The target is a short chain oxidoreductase from a fungus of the Dikarya, and the sequence used may be just one domain of it. The binding site consists mostly of loops, where exposed backbone and glycines lie among hydrophobic and charged side chains.

Target sequence: MPSYLITGCSRGLGLEMASQLSKTSGNLIFATARGAPTAALQKLIDGSAGRVIYVQLDAESPESIKSAVAQVEKHLNGKGLDILINNAGVMPFSMGGVATMDNLSSTFSTNVLSVHLVTSAFIPLLKKGTEKKVFNVSTTLGSIAHAATYRQTPAPAYAVTKAALNMLTVQYSLGYEDQGFTFIALSPGWLKTDLGGEGADLPVADGAEATLKIVHEKGKEDTGKFFNIKKAGWGNATGLNYYDGKEVSW

Starting minibinder, 90 residues: SKERFLELLDRLRIFVEFAYNFNAQHVDSDEEEEELIERYKEVRKTFKELTKAVEKSDDDDEDDEEEIEELLKEFAELIDDFANPESFSR

Predicted structure:
């Protein structure tokens, strides 16, 4: 019975991944949010026949993380956690240019420190699991090699912190390389919500499906790598993004 | 030129829409989502006003250039507030 913990499940990609996973009767999904479940998350929990379990988790609070670990351990009843998906994040702007950036520290806390605190706290449960997989939701905007492609995006704190998250992923892969772990950074694509617009490429459901394909197909031979999602028809797009399923340059 | 500036504004619009879609996935409460939607609607309204001002402007008119610069400053402040996690309700 594969078990998953997904951060940031109140809506969007996290909620959709939990929803898609819940359709398989053997899965157990710990869907987290900082506060009480949103209406959408509560509806998923209620409809899941016990497969989706709400866990309160403020990833910036060591006390909240400790409580979440204890709750998950109790539900696992001596079994381990198989898969951790670090999905929570923030994207602030600096419209005045990089020198005006005043949100780097807070963005680093959310996008990098929180991932480290959650990951390190769940390592003992992951060691008891079968899959031993950790996936960090990153972005192509965090690729140093492709930074010039995104020169007109006024989000330097997001880019810097996602590049740092990429290195954190590599550091964990090296630290656990002899213990059967998989640590992967992934880019889930530019995903569209209900109010959508041209500033998104894919429906959230498509992004979730493609992200979960990486989660299921990648293993320890792929640890310490950064992957893009794959979407048919997007392998050679002429726009800003393409989704070929290949490794992204750091 | 006017045409090049309008192209740059359109690219900015596309990125603002991307940022809205990203942040809408990551707010934790229905109240925060409602606040984000209201801010996004104001940004869209202000973007339309700026685009119209640019379309009606004369590239050589210093008064038009000052008007556009003031609108850009106001627009940038709205975008920074819209996307700033510290500005959401606590």

All structures and effects on binding here came from computation, so they are plausible estimates and not measurements. Each design made substitutions in the binder and was compared with the baseline, the best design up to that point.

## Design 1: position 28

The substitution p.Asp28Asn was predicted to leave binding about the same. In the loop after the binder's first helix, Asp28 had formed a salt bridge with target Arg34 and hydrogen bonds with target Ser10. Neutral Asn only rested against Arg34. The contacts did not explain why this loss was tolerated, and Asp28 stayed.

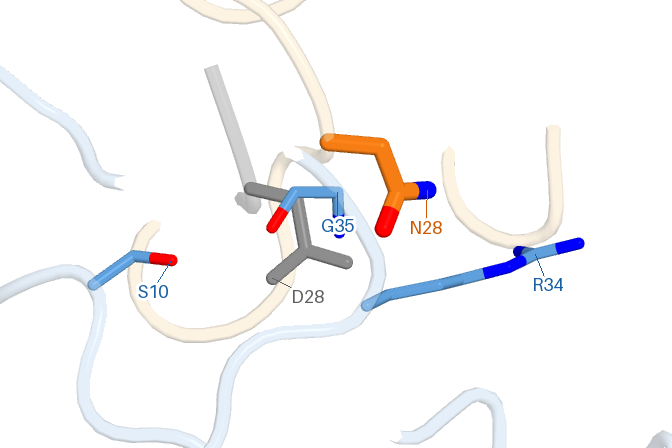
The p.Asp28Asn site near target Ser10, Arg34 and Gly35, with the old side chain gray, the new one orange and target residues blue. Each close-up shows one of several predicted models, with close polar atoms joined by dashes; the discussion ignores those that don't recur across predictions.

## Design 2: position 76

With p.Ala76Gly, predicted binding was essentially unchanged. Ala76, in the third helix, had only grazed target Met95, and Gly made no lasting contact. The methyl group apparently contributed little, and the baseline was retained.

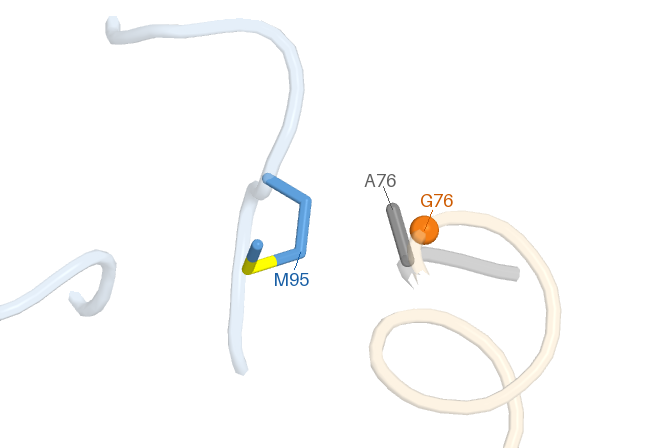
The p.Ala76Gly site beside target Met95.

## Design 3: positions 21 and 25

The pair p.Asn21Leu/p.Gln25Met was predicted to bind more weakly. From the first helix, Asn21 had hydrogen-bonded to target Thr193 and Gly196, and Gln25 to the backbone of target Leu13. Hydrophobic side chains cannot replace such bonds, which may have mattered, but the new complex was too uncertain for its contacts to be read. Neither substitution was kept.

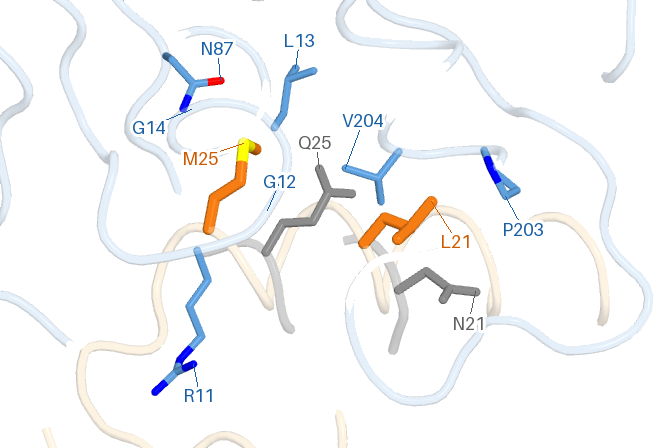
The p.Asn21Leu/p.Gln25Met sites with target residues including Gly12, Leu13, Asn87 and Val204.

## Design 4: position 26

Introducing p.His26Gln was predicted to boost binding. His26, at the end of the first helix, had lain against target Asn87, Ala88 and Gly89. Gln stayed against Gly89 and added a hydrogen bond to its backbone, which a flexible amide may reach more easily than a ring. This design became the baseline.

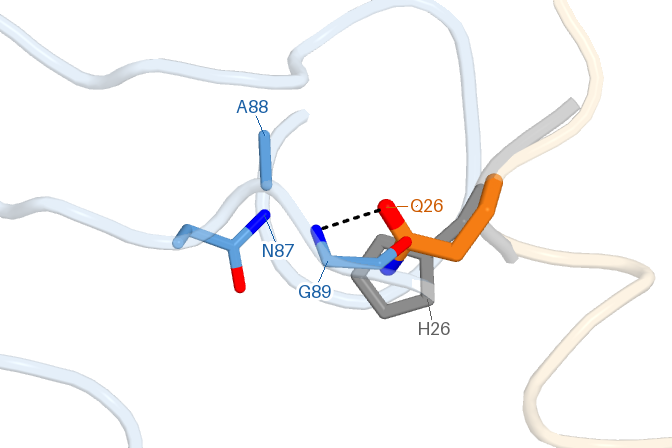
The p.His26Gln site beside target Asn87, Ala88 and Gly89.

## Design 5: positions 33, 80 and 83

Together, p.Glu33Met/p.Asp80Asn/p.Ala83Ser were expected to help binding. In the second helix, Met33 still lay against target Arg11 but gave up Glu's salt bridge. In the third, Asn80 hydrogen-bonded to the backbone of target Met95, which Asp had merely touched in the baseline. Ser83 preserved Ala's contacts with target Pro92 and Phe93 and added a bond to the Phe93 backbone.

Unlike a charged carboxylate or a methyl group, an amide or hydroxyl can donate a hydrogen bond, which plausibly suited this exposed loop. The design could not apportion credit, and all three were carried forward.

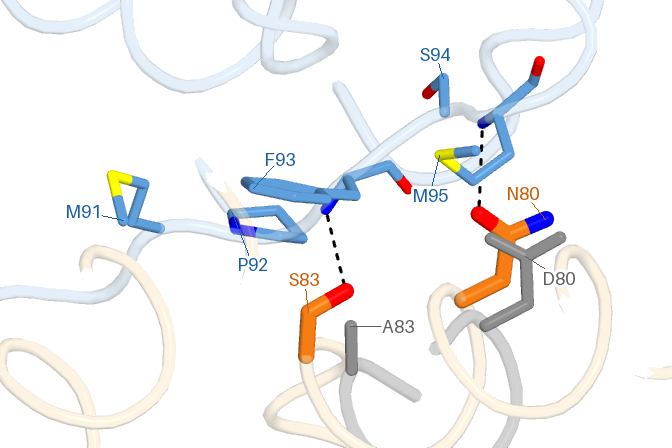
The p.Asp80Asn and p.Ala83Ser sites along target Met91 to Met95.

## Design 6: positions 15 and 18

The design with p.Phe15Ala/p.Phe18Ile was predicted to bind more tightly. In the first helix, Phe15 had touched target Gln152, Thr153, Trp190 and Leu240, whereas Ala met target Phe93 and Met95. Ile18 kept Phe's contacts with target Trp190 and Gly199, but exchanged Met91 and Leu141 for Phe93. Removing the rings may have let the helix settle against Phe93. Both substitutions entered the baseline.

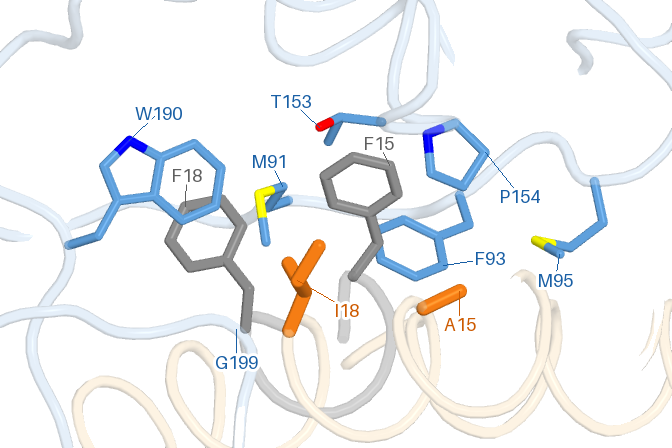
The p.Phe15Ala/p.Phe18Ile sites with target residues including Phe93, Met95, Trp190 and Gly199.

## Design 7: positions 15 and 21

Next came p.Ala15Val/p.Asn21Gln, which was predicted to bind far worse. Val15 kept target Phe93 but traded Met95 for Pro154. Gln21 retained Asn's bonds to target Thr193 and added one to the Gly196 backbone, while binder Tyr20 and Ala24 lost their contacts with that loop. The larger side chains may have disturbed the helix's fit, though the contacts did not account for so large a drop. The pair was discarded.

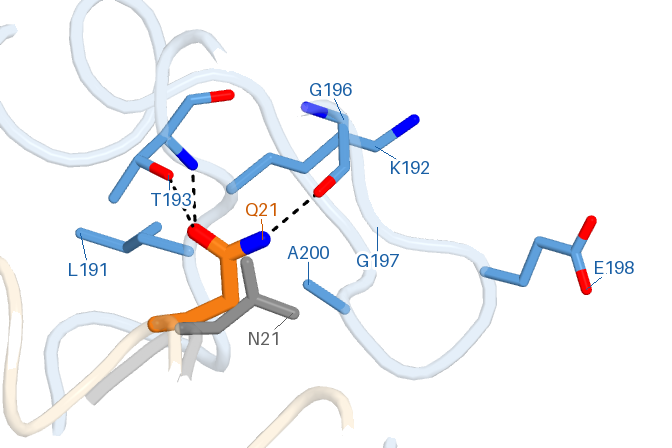
The p.Asn21Gln site with target residues including Lys192, Thr193 and Gly196.

## Design 8: positions 21 and 26

For p.Asn21Asp/p.Gln26His, binding was predicted to hold steady. Asp21 left target Thr193 and hydrogen-bonded to target Trp190 and the Gly197 backbone. His26 lost Gln's bond to target Gly89 and only skimmed the surface. Since Gln had been favored over His earlier, Asp21 may have compensated, but it was not tested alone. The baseline stood.

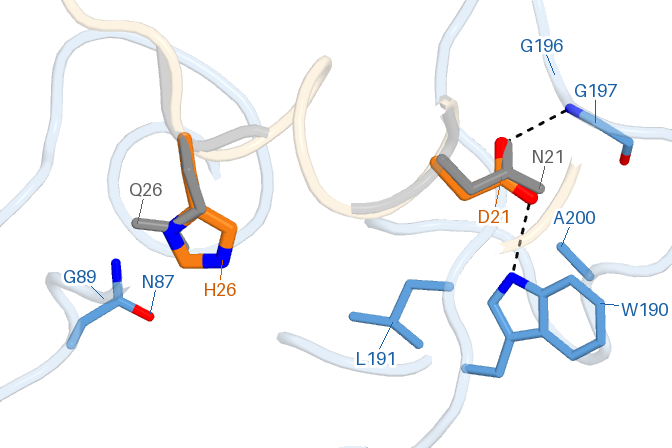
The p.Asn21Asp/p.Gln26His sites with target residues including Asn87, Gly89, Trp190 and Gly197.

## Design 9: position 79

On its own, p.Ile79Lys was predicted to diminish binding sharply. Ile79, in the third helix, had nestled against target Phe93 and Met95, while Lys scarcely reached Met95. The binder shifted, and its Ala15 and Ile18 lost Phe93 too. A charge probably could not be accommodated in this hydrophobic cluster, and Ile79 was retained.

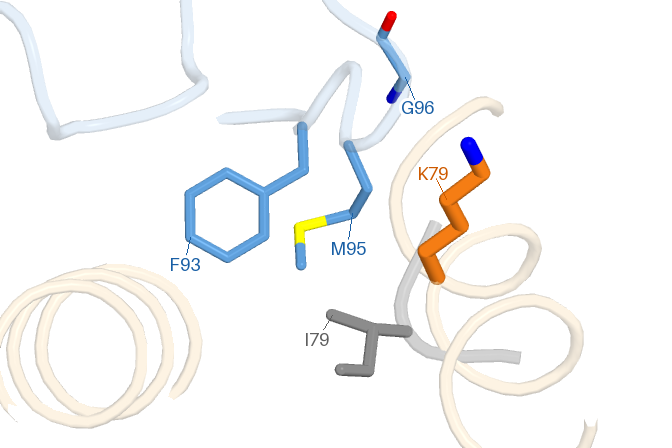
The p.Ile79Lys site beside target Phe93, Met95 and Gly96.

## Design 10: positions 12 and 18

The combination p.Leu12Phe/p.Ile18Asp made little difference to predicted binding. In the first helix, Phe12 settled against target Met95, which Leu had only brushed. Asp18 kept target Trp190 but lost Ile's contacts with Phe93 and Gly199. A gain may have offset a loss, or both effects may have been small. Neither was adopted.

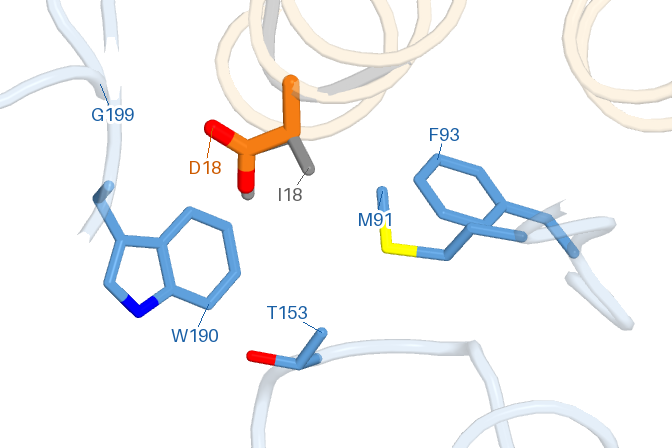
The p.Ile18Asp site with target residues including Phe93, Trp190 and Gly199.

## Design 11: positions 12, 22 and 27

The substitutions p.Leu12Val/p.Phe22Leu/p.Val27Tyr were expected to hurt binding greatly. Val12 touched target Met95 and Pro154. In the first helix, Leu22 kept target Met91 and Tyr158 but lost the ring's contacts with Gly89 and Val90. In the following loop, Tyr27 lost Val's backbone hydrogen bond and close fit to target Arg11. The binder also moved. Either loss could have unseated it, and the set was rejected.

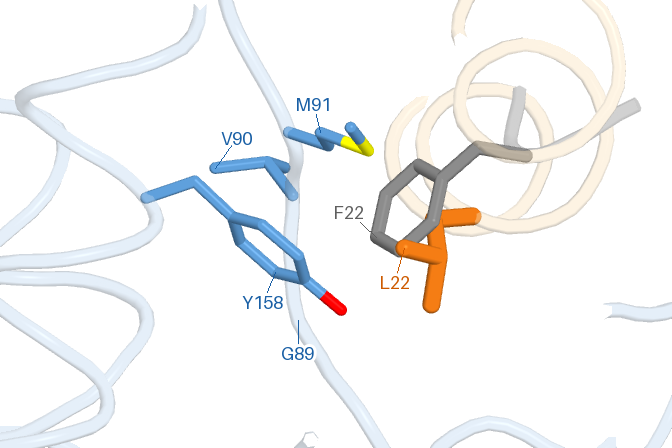
The p.Phe22Leu site among target Gly89, Val90, Met91 and Tyr158.

## Design 12: positions 17, 19 and 25

With p.Glu17Phe/p.Ala19Asn/p.Gln25Met, the binder was predicted to bind much more weakly. Along the first helix, Phe17 lost Glu's hydrogen bond to the target Gly197 backbone, and Met25 lost Gln's to target Leu13. Asn19 stayed against target Phe93, as Ala had, and gained a bond to the Met91 backbone. Binder Ala15 and Ile18 lost target Met95 and Phe93, respectively, suggesting a disturbed hydrophobic cluster. None of the three was kept.

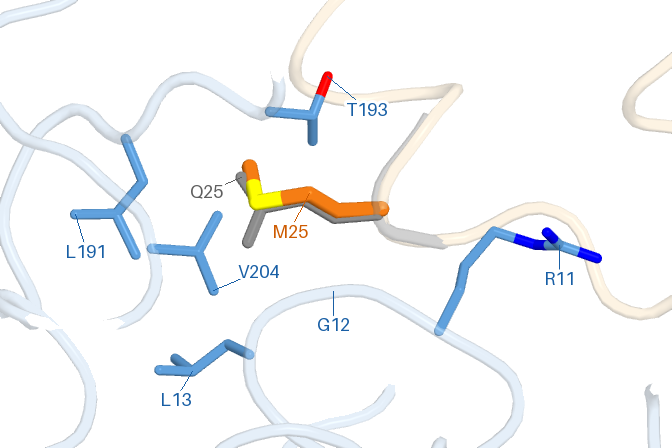
The p.Gln25Met site with target residues including Gly12, Leu13, Leu191 and Val204.

## Design 13: position 83

The reversion p.Ser83Ala was predicted to bind worse. Ala still touched target Phe93 but lost the bond to its backbone and the contact with target Pro92. Binder Ala15 and Ile79 also parted from Phe93, although binder Asn84 picked it up. This single change supported a role for the hydroxyl, perhaps in holding the cluster in place. Ser83 remained.

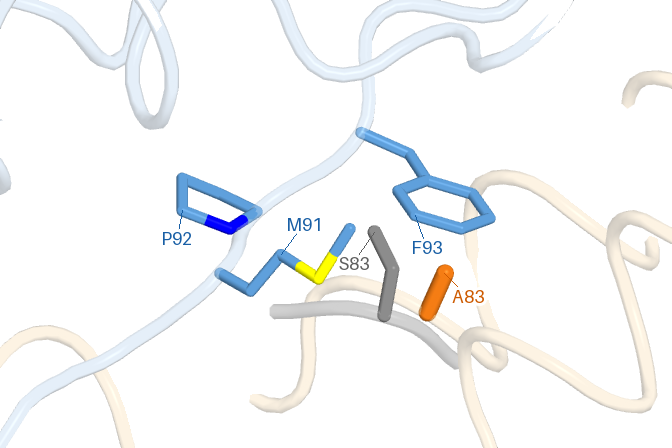
The p.Ser83Ala site beside target Met91, Pro92 and Phe93.

## Design 14: position 25

Alone, p.Gln25Met was expected neither to help nor to hurt. Met gave up the bond to the target Leu13 backbone but stayed against target Gly12 and reached Leu191, Thr193 and Val204. Hydrophobic contact seemingly made up for the bond, which pointed to the accompanying substitutions as the likelier problems in designs 3 and 12. The baseline kept Gln25.

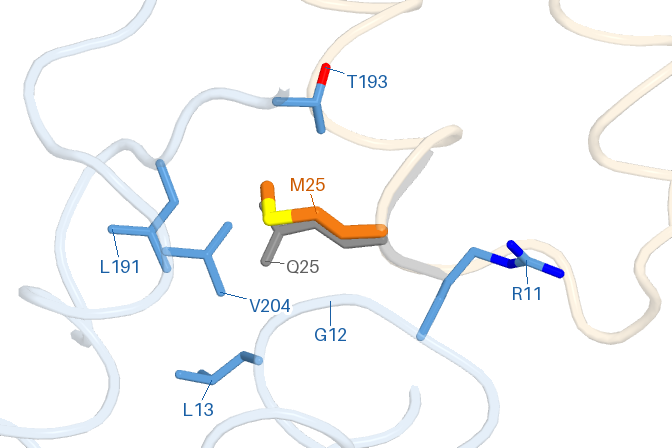
The p.Gln25Met site with target residues including Leu13, Leu191, Thr193 and Val204.

## Design 15: position 12

The substitution p.Leu12Tyr was predicted to bind better. Tyr lay against target Met95, where Leu had made only glancing contact, and binder Ala15 gained target Pro154. Aromatic rings often pair well with methionine, a plausible explanation here. Phe had made the same contact in design 10, where Asp18 may have masked a benefit. Tyr12 joined the baseline.

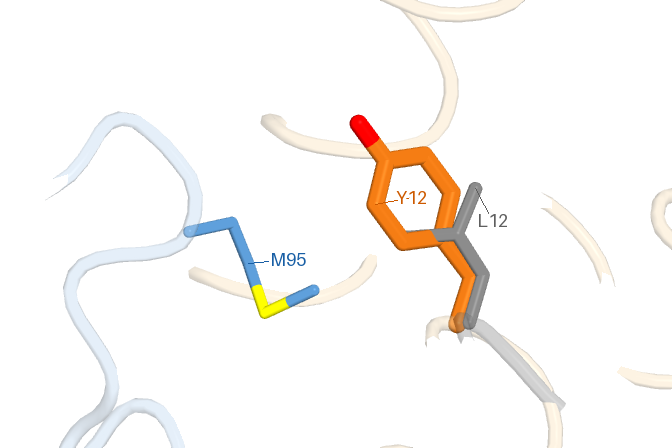
The p.Leu12Tyr site beside target Met95.

## Design 16: positions 17, 39 and 85

Combining p.Glu17Asp/p.Arg39Lys/p.Pro85Leu was predicted to diminish binding greatly. Glu17 had rested against target Glu198, while the shorter Asp bonded to its backbone and touched target Gly197. Binder positions 39, in the second helix, and 85, in a loop, had no stable target contact before or after. Binder Ala15 and Ile18 both lost target Phe93, but the contacts did not reveal which substitution was responsible. The baseline was unchanged.

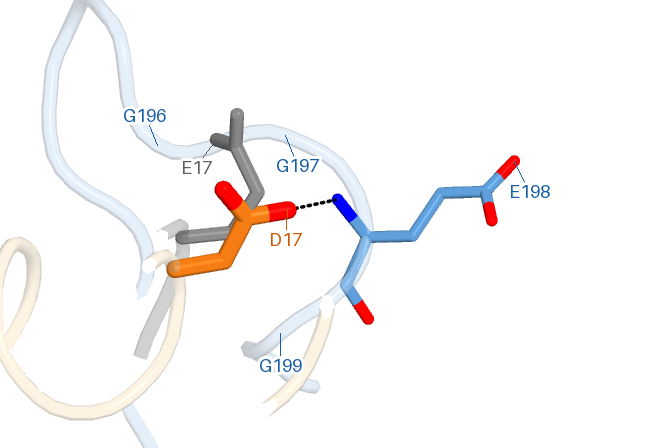
The p.Glu17Asp site beside target Gly196, Gly197, Glu198 and Gly199.

## The final design

Design 15 was the best overall, carrying p.Leu12Tyr/p.Phe15Ala/p.Phe18Ile/p.His26Gln/p.Glu33Met/p.Asp80Asn/p.Ala83Ser. It was predicted to bind far more tightly than the starting design, with a confidently modelled interface.

Final sequence: SKERFLELLDRYRIAVEIAYNFNAQQVDSDEEMEELIERYKEVRKTFKELTKAVEKSDDDDEDDEEEIEELLKEFAELINDFSNPESFSR

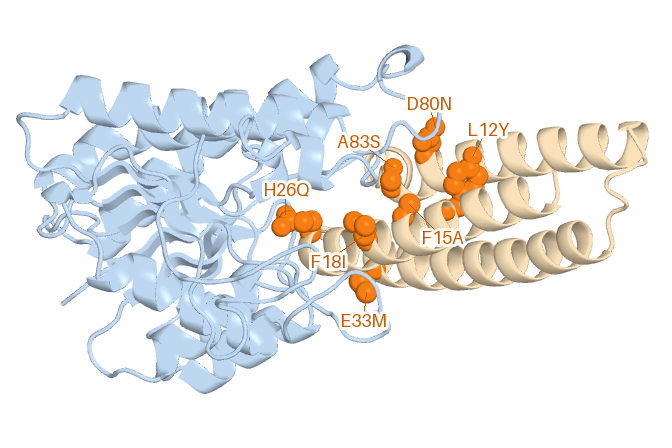
The final complex, with the target pale blue, the binder pale orange and side chains that differ from the start as orange spheres.

## What the target wants

The predictions favored a close hydrophobic fit around target Phe93 and Met95: an aromatic Tyr at binder position 12, the compact pairing of Ala15 and Ile18, and a nonpolar Ile79. They also favored hydrogen bonds to exposed target backbone, from Gln26 to Gly89 and from Ser83 to Phe93. Asn80 bonded similarly to Met95, though its benefit was never isolated.

Elsewhere in the modelled interface, binder Phe22 sat against target Gly89 to Met91 and Tyr158, short polar Asn21 bonded to target Thr193, and binder residues 27 to 30 held the target's Ser10 and Arg11. Asn at binder position 28, Met at 25 and Gly at 76 were each tolerated without predicted gain.

The clearest changes to avoid were a Lys at binder position 79 and loss of the hydroxyl at 83. Leu or Gln at 21, Leu at 22, Tyr at 27 and replacements of Glu17 also warrant caution, although they were seen only in combinations. Above all, the predictions favored keeping the cluster around target Phe93 and Met95 intact, since every design with a large predicted loss gave up some contact there, even while gaining others.